The starting design was a nanobody directed against an AsnC/Lrp ligand-binding domain protein, a transcription regulator from Rhizobiaceae.

Target sequence: MKPIFVQLQCAPGKTYEVADEIYRKEIVSEMYSTSGDYDLLLKVYVEEGQDIGKFINDNIATVPGISRSLTTLTFNAF

Starting nanobody: QVQLVETGGGLVQPGGSLRLSCTASGYPINEYPTNWVRQAPGKGLEWLSGITGRLGRIYYVDSVKGRFTISRDNAKNTLYLQMNSLQPDDTAVYFCARSRFFGGVDPNGAYWGQGTQVTVSS

Predicted complex (target, then binder):
Amino acid sequence: MKPIFVQLQCAPGKTYEVADEIYRKEIVSEMYSTSGDYDLLLKVYVEEGQDIGKFINDNIATVPGISRSLTTLTFNAF
Amino acid sequence: QVQLVETGGGLVQPGGSLRLSCTASGYPINEYPTNWVRQAPGKGLEWLSGITGRLGRIYYVDSVKGRFTISRDNAKNTLYLQMNSLQPDDTAVYFCARSRFFGGVDPNGAYWGQGTQVTVSS
Repeated sequence: MKPIFVQLQCAPGKTYEVADEIYRKEIVSEMYSTSGDYDLLLKVYVEEGQDIGKFINDNIATVPGISRSLTTLTFNAF
Repeated sequence: QVQLVETGGGLVQPGGSLRLSCTASGYPINEYPTNWVRQAPGKGLEWLSGITGRLGRIYYVDSVKGRFTISRDNAKNTLYLQMNSLQPDDTAVYFCARSRFFGGVDPNGAYWGQGTQVTVSS
């Protein structure tokens, strides 16, 4: 498995609601609230060859209250 | 009140198998993620496998996938790790840990068992 990182910008007042709904899906290894342009940072483990776009669409993008998302792929751990 | 106790460790020959058990008390084991983590002599902690709380999603580190199988019996409040094809570099103390995370363990929020020694040697 390799990690990817997803940052979510939430609609005003929706951050905890979004976090709770994602937490209940039990698909995210770690989740943090963050400062700056985004409100949540997710660490997600993906399998080699997994369709990452479909995973995000099916499990994360469907959650009400998300206004923007940024997915960061990783290549190498040091 | 919350307690995790690992059992099932021991000495095994290369290629052998062991099943570890982790019995939880003080809470239902399916309420939080539970992880297997090991520490080889002189090494840091290595996360091996985890099972999530309510949904029971299962994850493995690539190095043990296919050899190790995690399972959970909610009625016995017990987590298992079936370890097959053991090699000398699997020698370690094996811990179970309750955490809100899987794929790693947050030391500040985790409950740990005492660990059980697994030794793989001729």

All structures here were predicted, and every outcome was computed from them rather than measured. Residues are numbered sequentially along each chain, not by an antibody scheme.

The nanobody's CDR2 gathered around target E26, a loop residue to which T52, R54, L55 and R57 all made hydrogen bonds. In CDR3, F101 lay against target E30 and Y32, F102 covered target V28 and S29, and the backbones of F102 and G103 bonded to target S29 and Y45, respectively. Binder W47, Y59 and D62 met the target's M1, while framework K65 formed a salt bridge with target E47. This design was the first template, the best design so far on which each variant was built.

## Variant 1: F102I

Predicted binding by the F102I variant trailed that of the template. In CDR3, F102 had rested on target V28 and S29, with a backbone hydrogen bond to S29. With isoleucine, the nanobody could not be placed reliably, suggesting that this version of the loop relied on the broad aromatic ring.

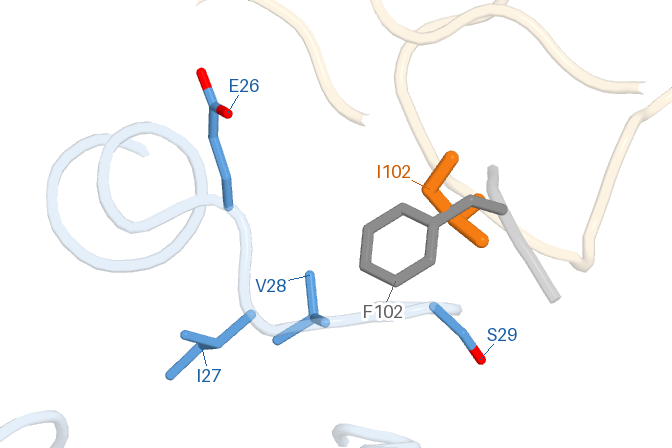
F102I beside target E26, I27, V28 and S29, with the old side chain in gray, the new one in orange and target residues in blue. These views use one predicted model apiece and draw its polar contacts as dashes; only those that persist from model to model count as bonds in the text.

## Variant 2: P107G

The P107G variant was predicted to bind the target better, and it became the template. Neither residue at this CDR3 position kept a contact with the target, but the rest of the loop shifted. Binder R100 and F101 reached target Y23, F101 exchanged target E30 for V28, and the backbone bonds to target S29 and Y45 disappeared. Replacing rigid proline with glycine may have freed the loop to pack more favorably.

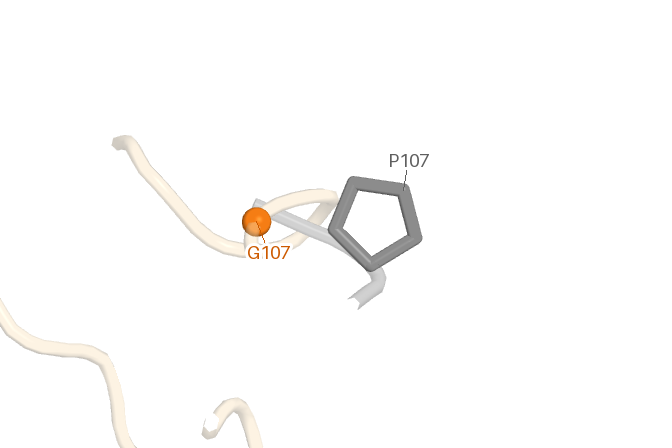
P107G, with the old binder laid onto the new pose and no target residue near enough to be drawn.

## Variant 3: F102I with G107

On the new template, F102I gave a variant expected to associate far less readily. F102 had been touching target Y45 as well as V28 and S29, and its replacement again left no dependable pose. Isoleucine perhaps could not cover enough of that surface to anchor the loop as it then stood.

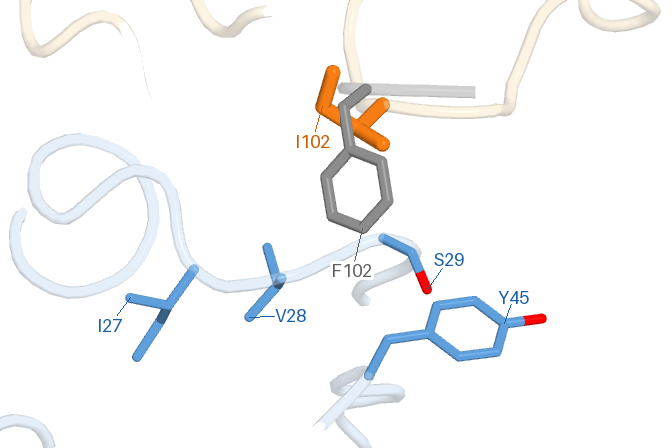
F102I beside target I27, V28, S29 and Y45.

## Variant 4: R54Q and L55D

The computed consequence of R54Q with L55D was greatly weakened binding. Both CDR2 residues had bonded to target E26 through their backbones, and L55 had also lain against K25 and E26. No convincing complex emerged. Aspartate would put a negative charge beside the target's glutamate just as a positive one was removed, although the two mutations were not tested separately.

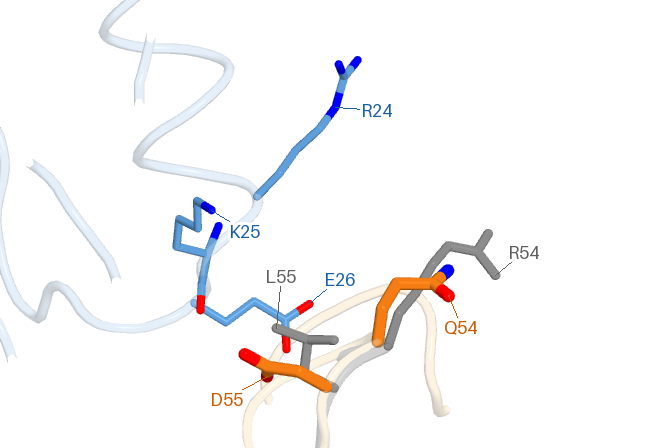
R54Q and L55D, laid onto the template's pose, beside target R24, K25 and E26.

## Variant 5: R100V

Modelled binding by the R100V variant fell far behind that of the template. R100 in CDR3 had leaned on Y23 in a target helix, and with valine the nanobody's position became uncertain. A long, flexible side chain can lie along a tyrosine ring, and short, branched valine probably lacked the reach.

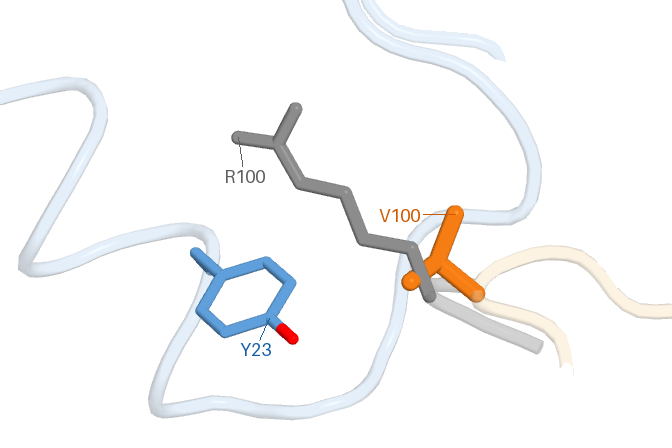
R100V, laid onto the template's pose, beside target Y23.

## Variant 6: R100K and G103M

The variant carrying R100K and G103M bound better in the prediction, and both CDR3 mutations were carried forward. K100 retained the packing against target Y23 and added a backbone hydrogen bond to it. M103 reached Y45 on a target strand, where glycine had made no lasting contact. Lysine preserves length and charge, and methionine fits well against aromatic rings, so either or both could have contributed.

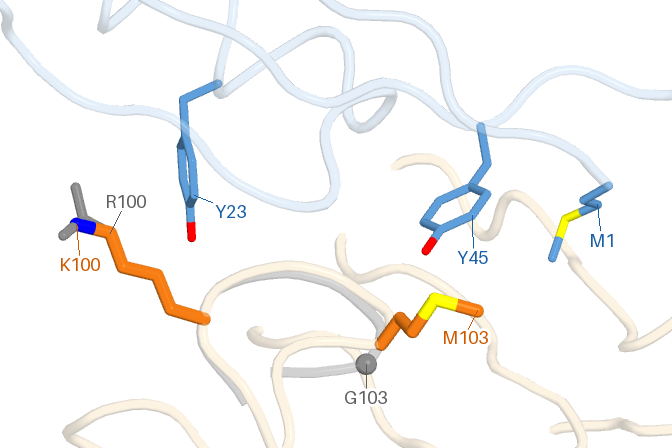
R100K and G103M with target M1, Y23 and Y45.

## Variant 7: L55Y

The L55Y variant was computed to associate much less readily than the template. Like leucine, tyrosine at this CDR2 position lay against target K25 and E26 and kept the backbone bond to E26. The contacts therefore did not explain the loss, though the larger ring may have fitted less comfortably.

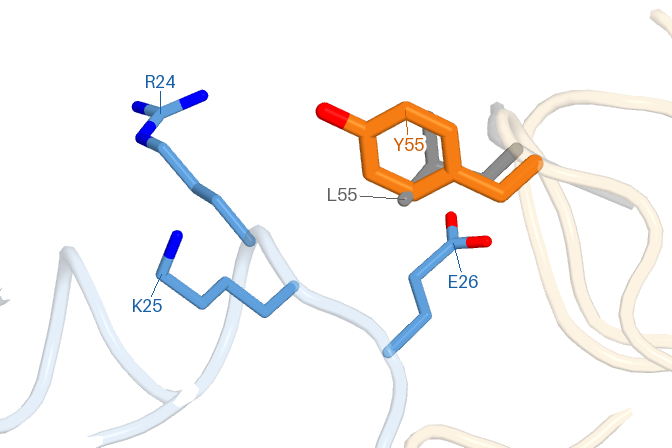
L55Y beside target R24, K25 and E26.

## Variant 8: R57D

R57D sharply weakened predicted binding. From CDR2, R57 had donated a hydrogen bond to the backbone of target K25 and stretched across E26 and I27. The variant found no reliable pose. Aspartate cannot donate that bond, is much shorter, and may also have been repelled by target E26.

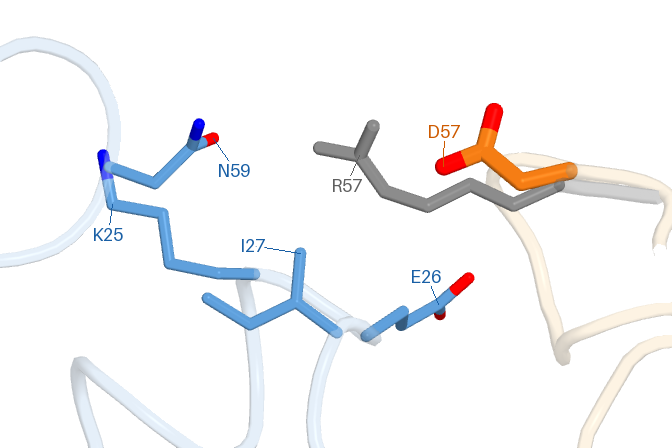
R57D, laid onto the template's pose, with target K25, E26, I27 and N59.

## Variant 9: R57Y

Binding by the R57Y variant was expected to fall far short of the template's. Arginine's contacts with target K25, E26 and I27 gave way to an uncertain placement. Tyrosine is large and uncharged, so bulk alone apparently could not replace a flexible chain ending in a positive hydrogen-bond donor.

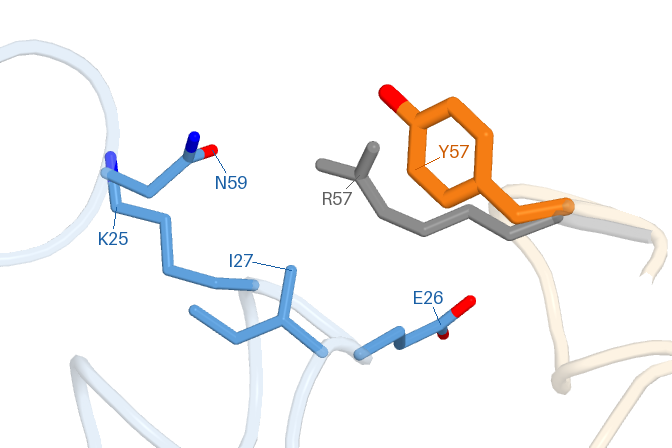
R57Y, laid onto the template's pose, with target K25, E26, I27 and N59.

## Variant 10: Y59F

The Y59F variant was predicted to bind worse. Either ring at this CDR2 position rested on target M1. Elsewhere, binder R57 gained a bond to the backbone of target E26, and binder D62 no longer sat near the like charge of target E47. These seemingly helpful changes did not account for the result, which hinted at a role for the tyrosine hydroxyl.

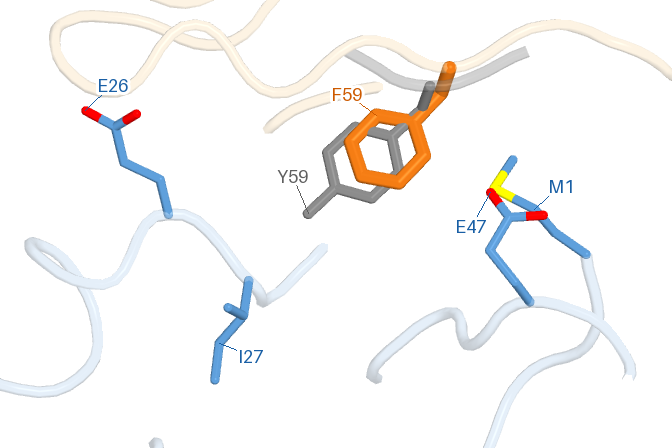
Y59F among target M1, E26, I27 and E47.

## Variant 11: M103I

With M103I, the modelled nanobody associated less readily than the template. Isoleucine kept the contact with target Y45 and added one with M1. Its CDR3 neighbors also adjusted: F101 touched target E30, and F102 traded target Y45 for I27. The new contacts brought no net benefit, possibly because a side chain branched near the backbone suited the loop less well than pliable methionine.

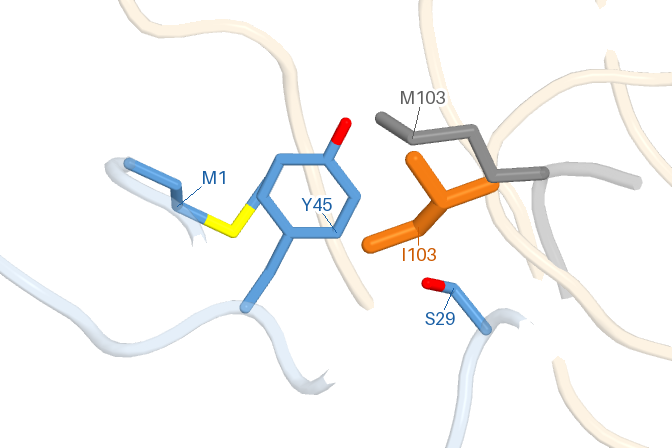
M103I with target M1, S29 and Y45.

## Variant 12: R57N

The predicted consequence of R57N was much weaker binding. Asparagine only grazed target E26, giving up arginine's bond to K25 and its packing on I27. Framework W47 and D62 lost hold of target M1, and binder R54 came close to the like charge of target R24. A short polar residue seemed unable to keep the wider interface seated.

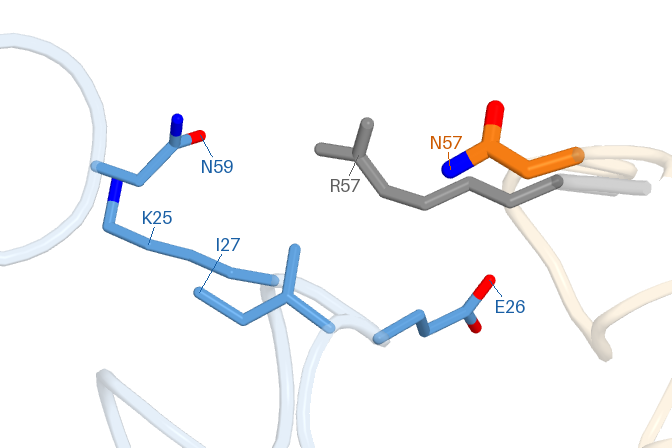
R57N with target K25, E26, I27 and N59.

## Variant 13: F102I with K100, M103 and G107

Predicted binding by this F102I variant surpassed that of the template, which it replaced. F102 had touched target S29 and Y45, whereas isoleucine touched only S29. However, binder M103 now reached target M1, and binder R57 gained a hydrogen bond to target N59.

The same mutation had been unfavorable twice, and only R100K and G103M distinguished this variant from variant 3. With K100 holding target Y23 and M103 covering target Y45, the ring may have become dispensable, allowing a smaller residue to improve the fit.

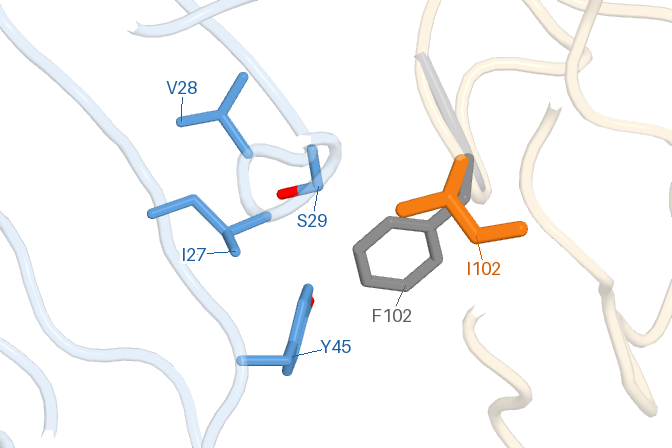
F102I beside target I27, V28, S29 and Y45.

## Variant 14: K100V and I102W

The variant combining K100V and I102W was computed to bind far worse. K100 had packed against and bonded to target Y23, and I102 had rested on target S29, but the altered CDR3 yielded no trustworthy pose. Valine had already been unfavorable at position 100, and tryptophan may have crowded the loop. Their shares of the loss could not be separated.

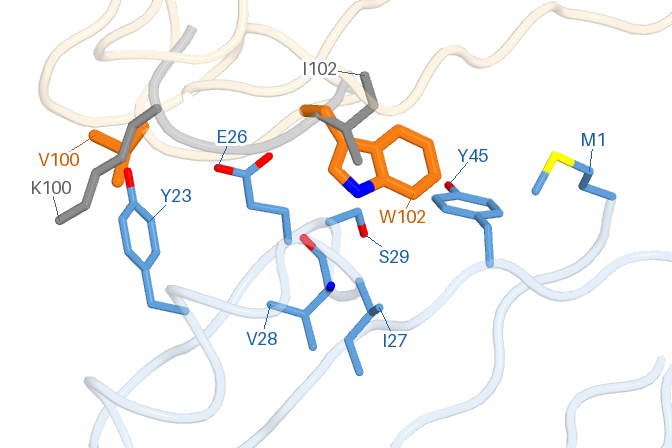
K100V and I102W with target M1, Y23, E26 to S29, and Y45.

## Variant 15: L55M and R57Q

Together, L55M and R57Q gave a variant expected to associate far less readily. The original CDR2 pair had gripped target K25, E26 and I27, with R57 also bonding to target N59. The replacements left the binding mode unresolved. Loss of arginine was a plausible cause, given the other substitutions there, but methionine could also have contributed.

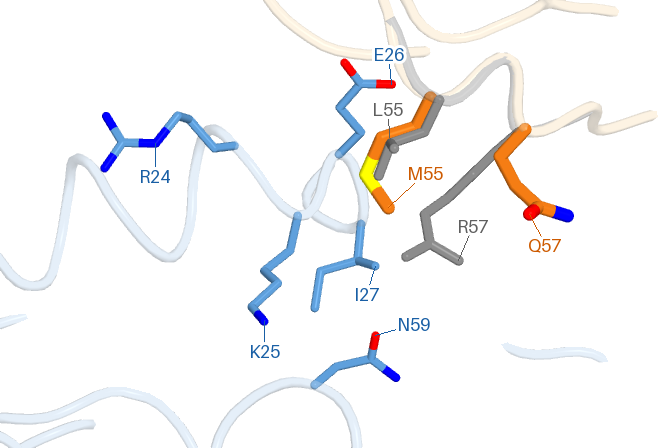
L55M and R57Q, laid onto the template's pose, with target R24 to I27 and N59.

## Variant 16: Y59L and I102F

Y59L with I102F greatly weakened modelled binding. In CDR2, leucine kept tyrosine's contact with target M1 and also touched E47. In CDR3, the restored phenylalanine made a backbone-to-backbone bond with target V28 in place of packing on S29. Binder D62 also approached the like charge of target E48. Both mutations may have cost something, since one reversed a gain and the other removed a tyrosine already preferred over phenylalanine.

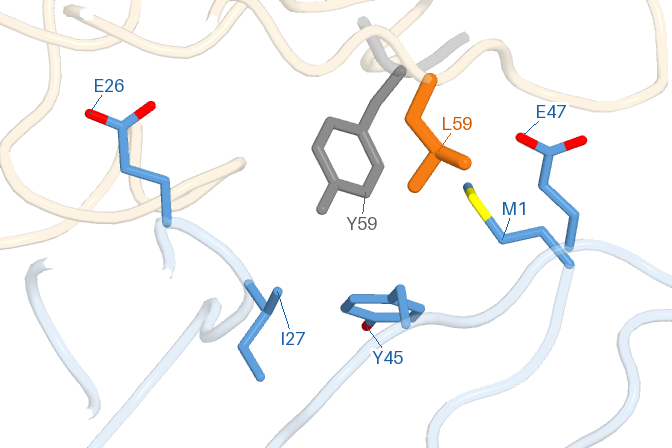
Y59L among target M1, E26, I27, Y45 and E47.

## Variant 17: Y32F

Predicted binding by the Y32F variant resembled that of the template, and the mutation was not kept. Binder Y32, in CDR1, only brushed target Y23, as did phenylalanine. The hydroxyl appeared to matter little at this edge of the interface.

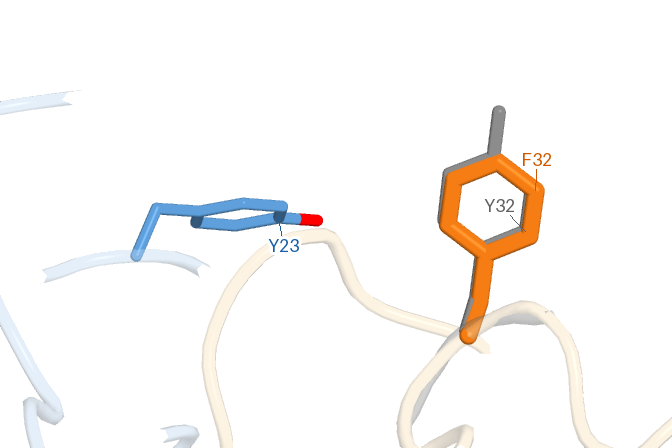
Binder mutation Y32F beside target Y23.

## The resulting design and its site

The best design was variant 13, which carried R100K, F102I, G103M and P107G, all in CDR3. It was predicted to bind far better than the starting nanobody, with a confidently modelled interface.

Final nanobody: QVQLVETGGGLVQPGGSLRLSCTASGYPINEYPTNWVRQAPGKGLEWLSGITGRLGRIYYVDSVKGRFTISRDNAKNTLYLQMNSLQPDDTAVYFCARSKFIMGVDGNGAYWGQGTQVTVSS

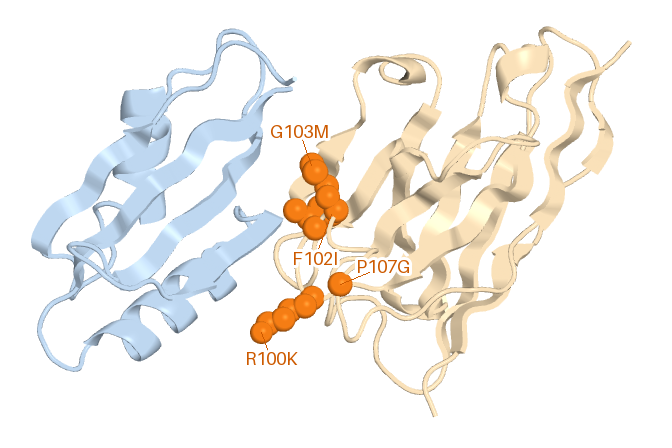
The whole final complex, with the target in pale blue, the binder in pale orange and side chains that differ from the start as orange spheres.

The predictions favored a binder that held the target loop around E26 with CDR2, using hydrogen bonds from T52 and the backbone of residues 53 to 55. They preferred leucine at 55, tyrosine at 59 against target M1, and especially arginine at 57, long enough to cross target E26 and I27 while bonding to K25 and N59. Framework W47, D62 and K65 supported the interface at target M1 and E47, but were never varied.

In CDR3, the predictions favored a long, basic residue at 100 against target Y23, flexible methionine at 103 against target M1 and Y45, and glycine over proline at 107. The unvaried F101 spanned target Y23, V28, S29 and M31. Isoleucine was preferred at 102 only once K100 and M103 were present. The designs to avoid, by these predictions, were those that replaced R57 or Y59, brought acidic residues toward target E26, put tyrosine at 55, or placed a side chain branched near the backbone at 100 or 103.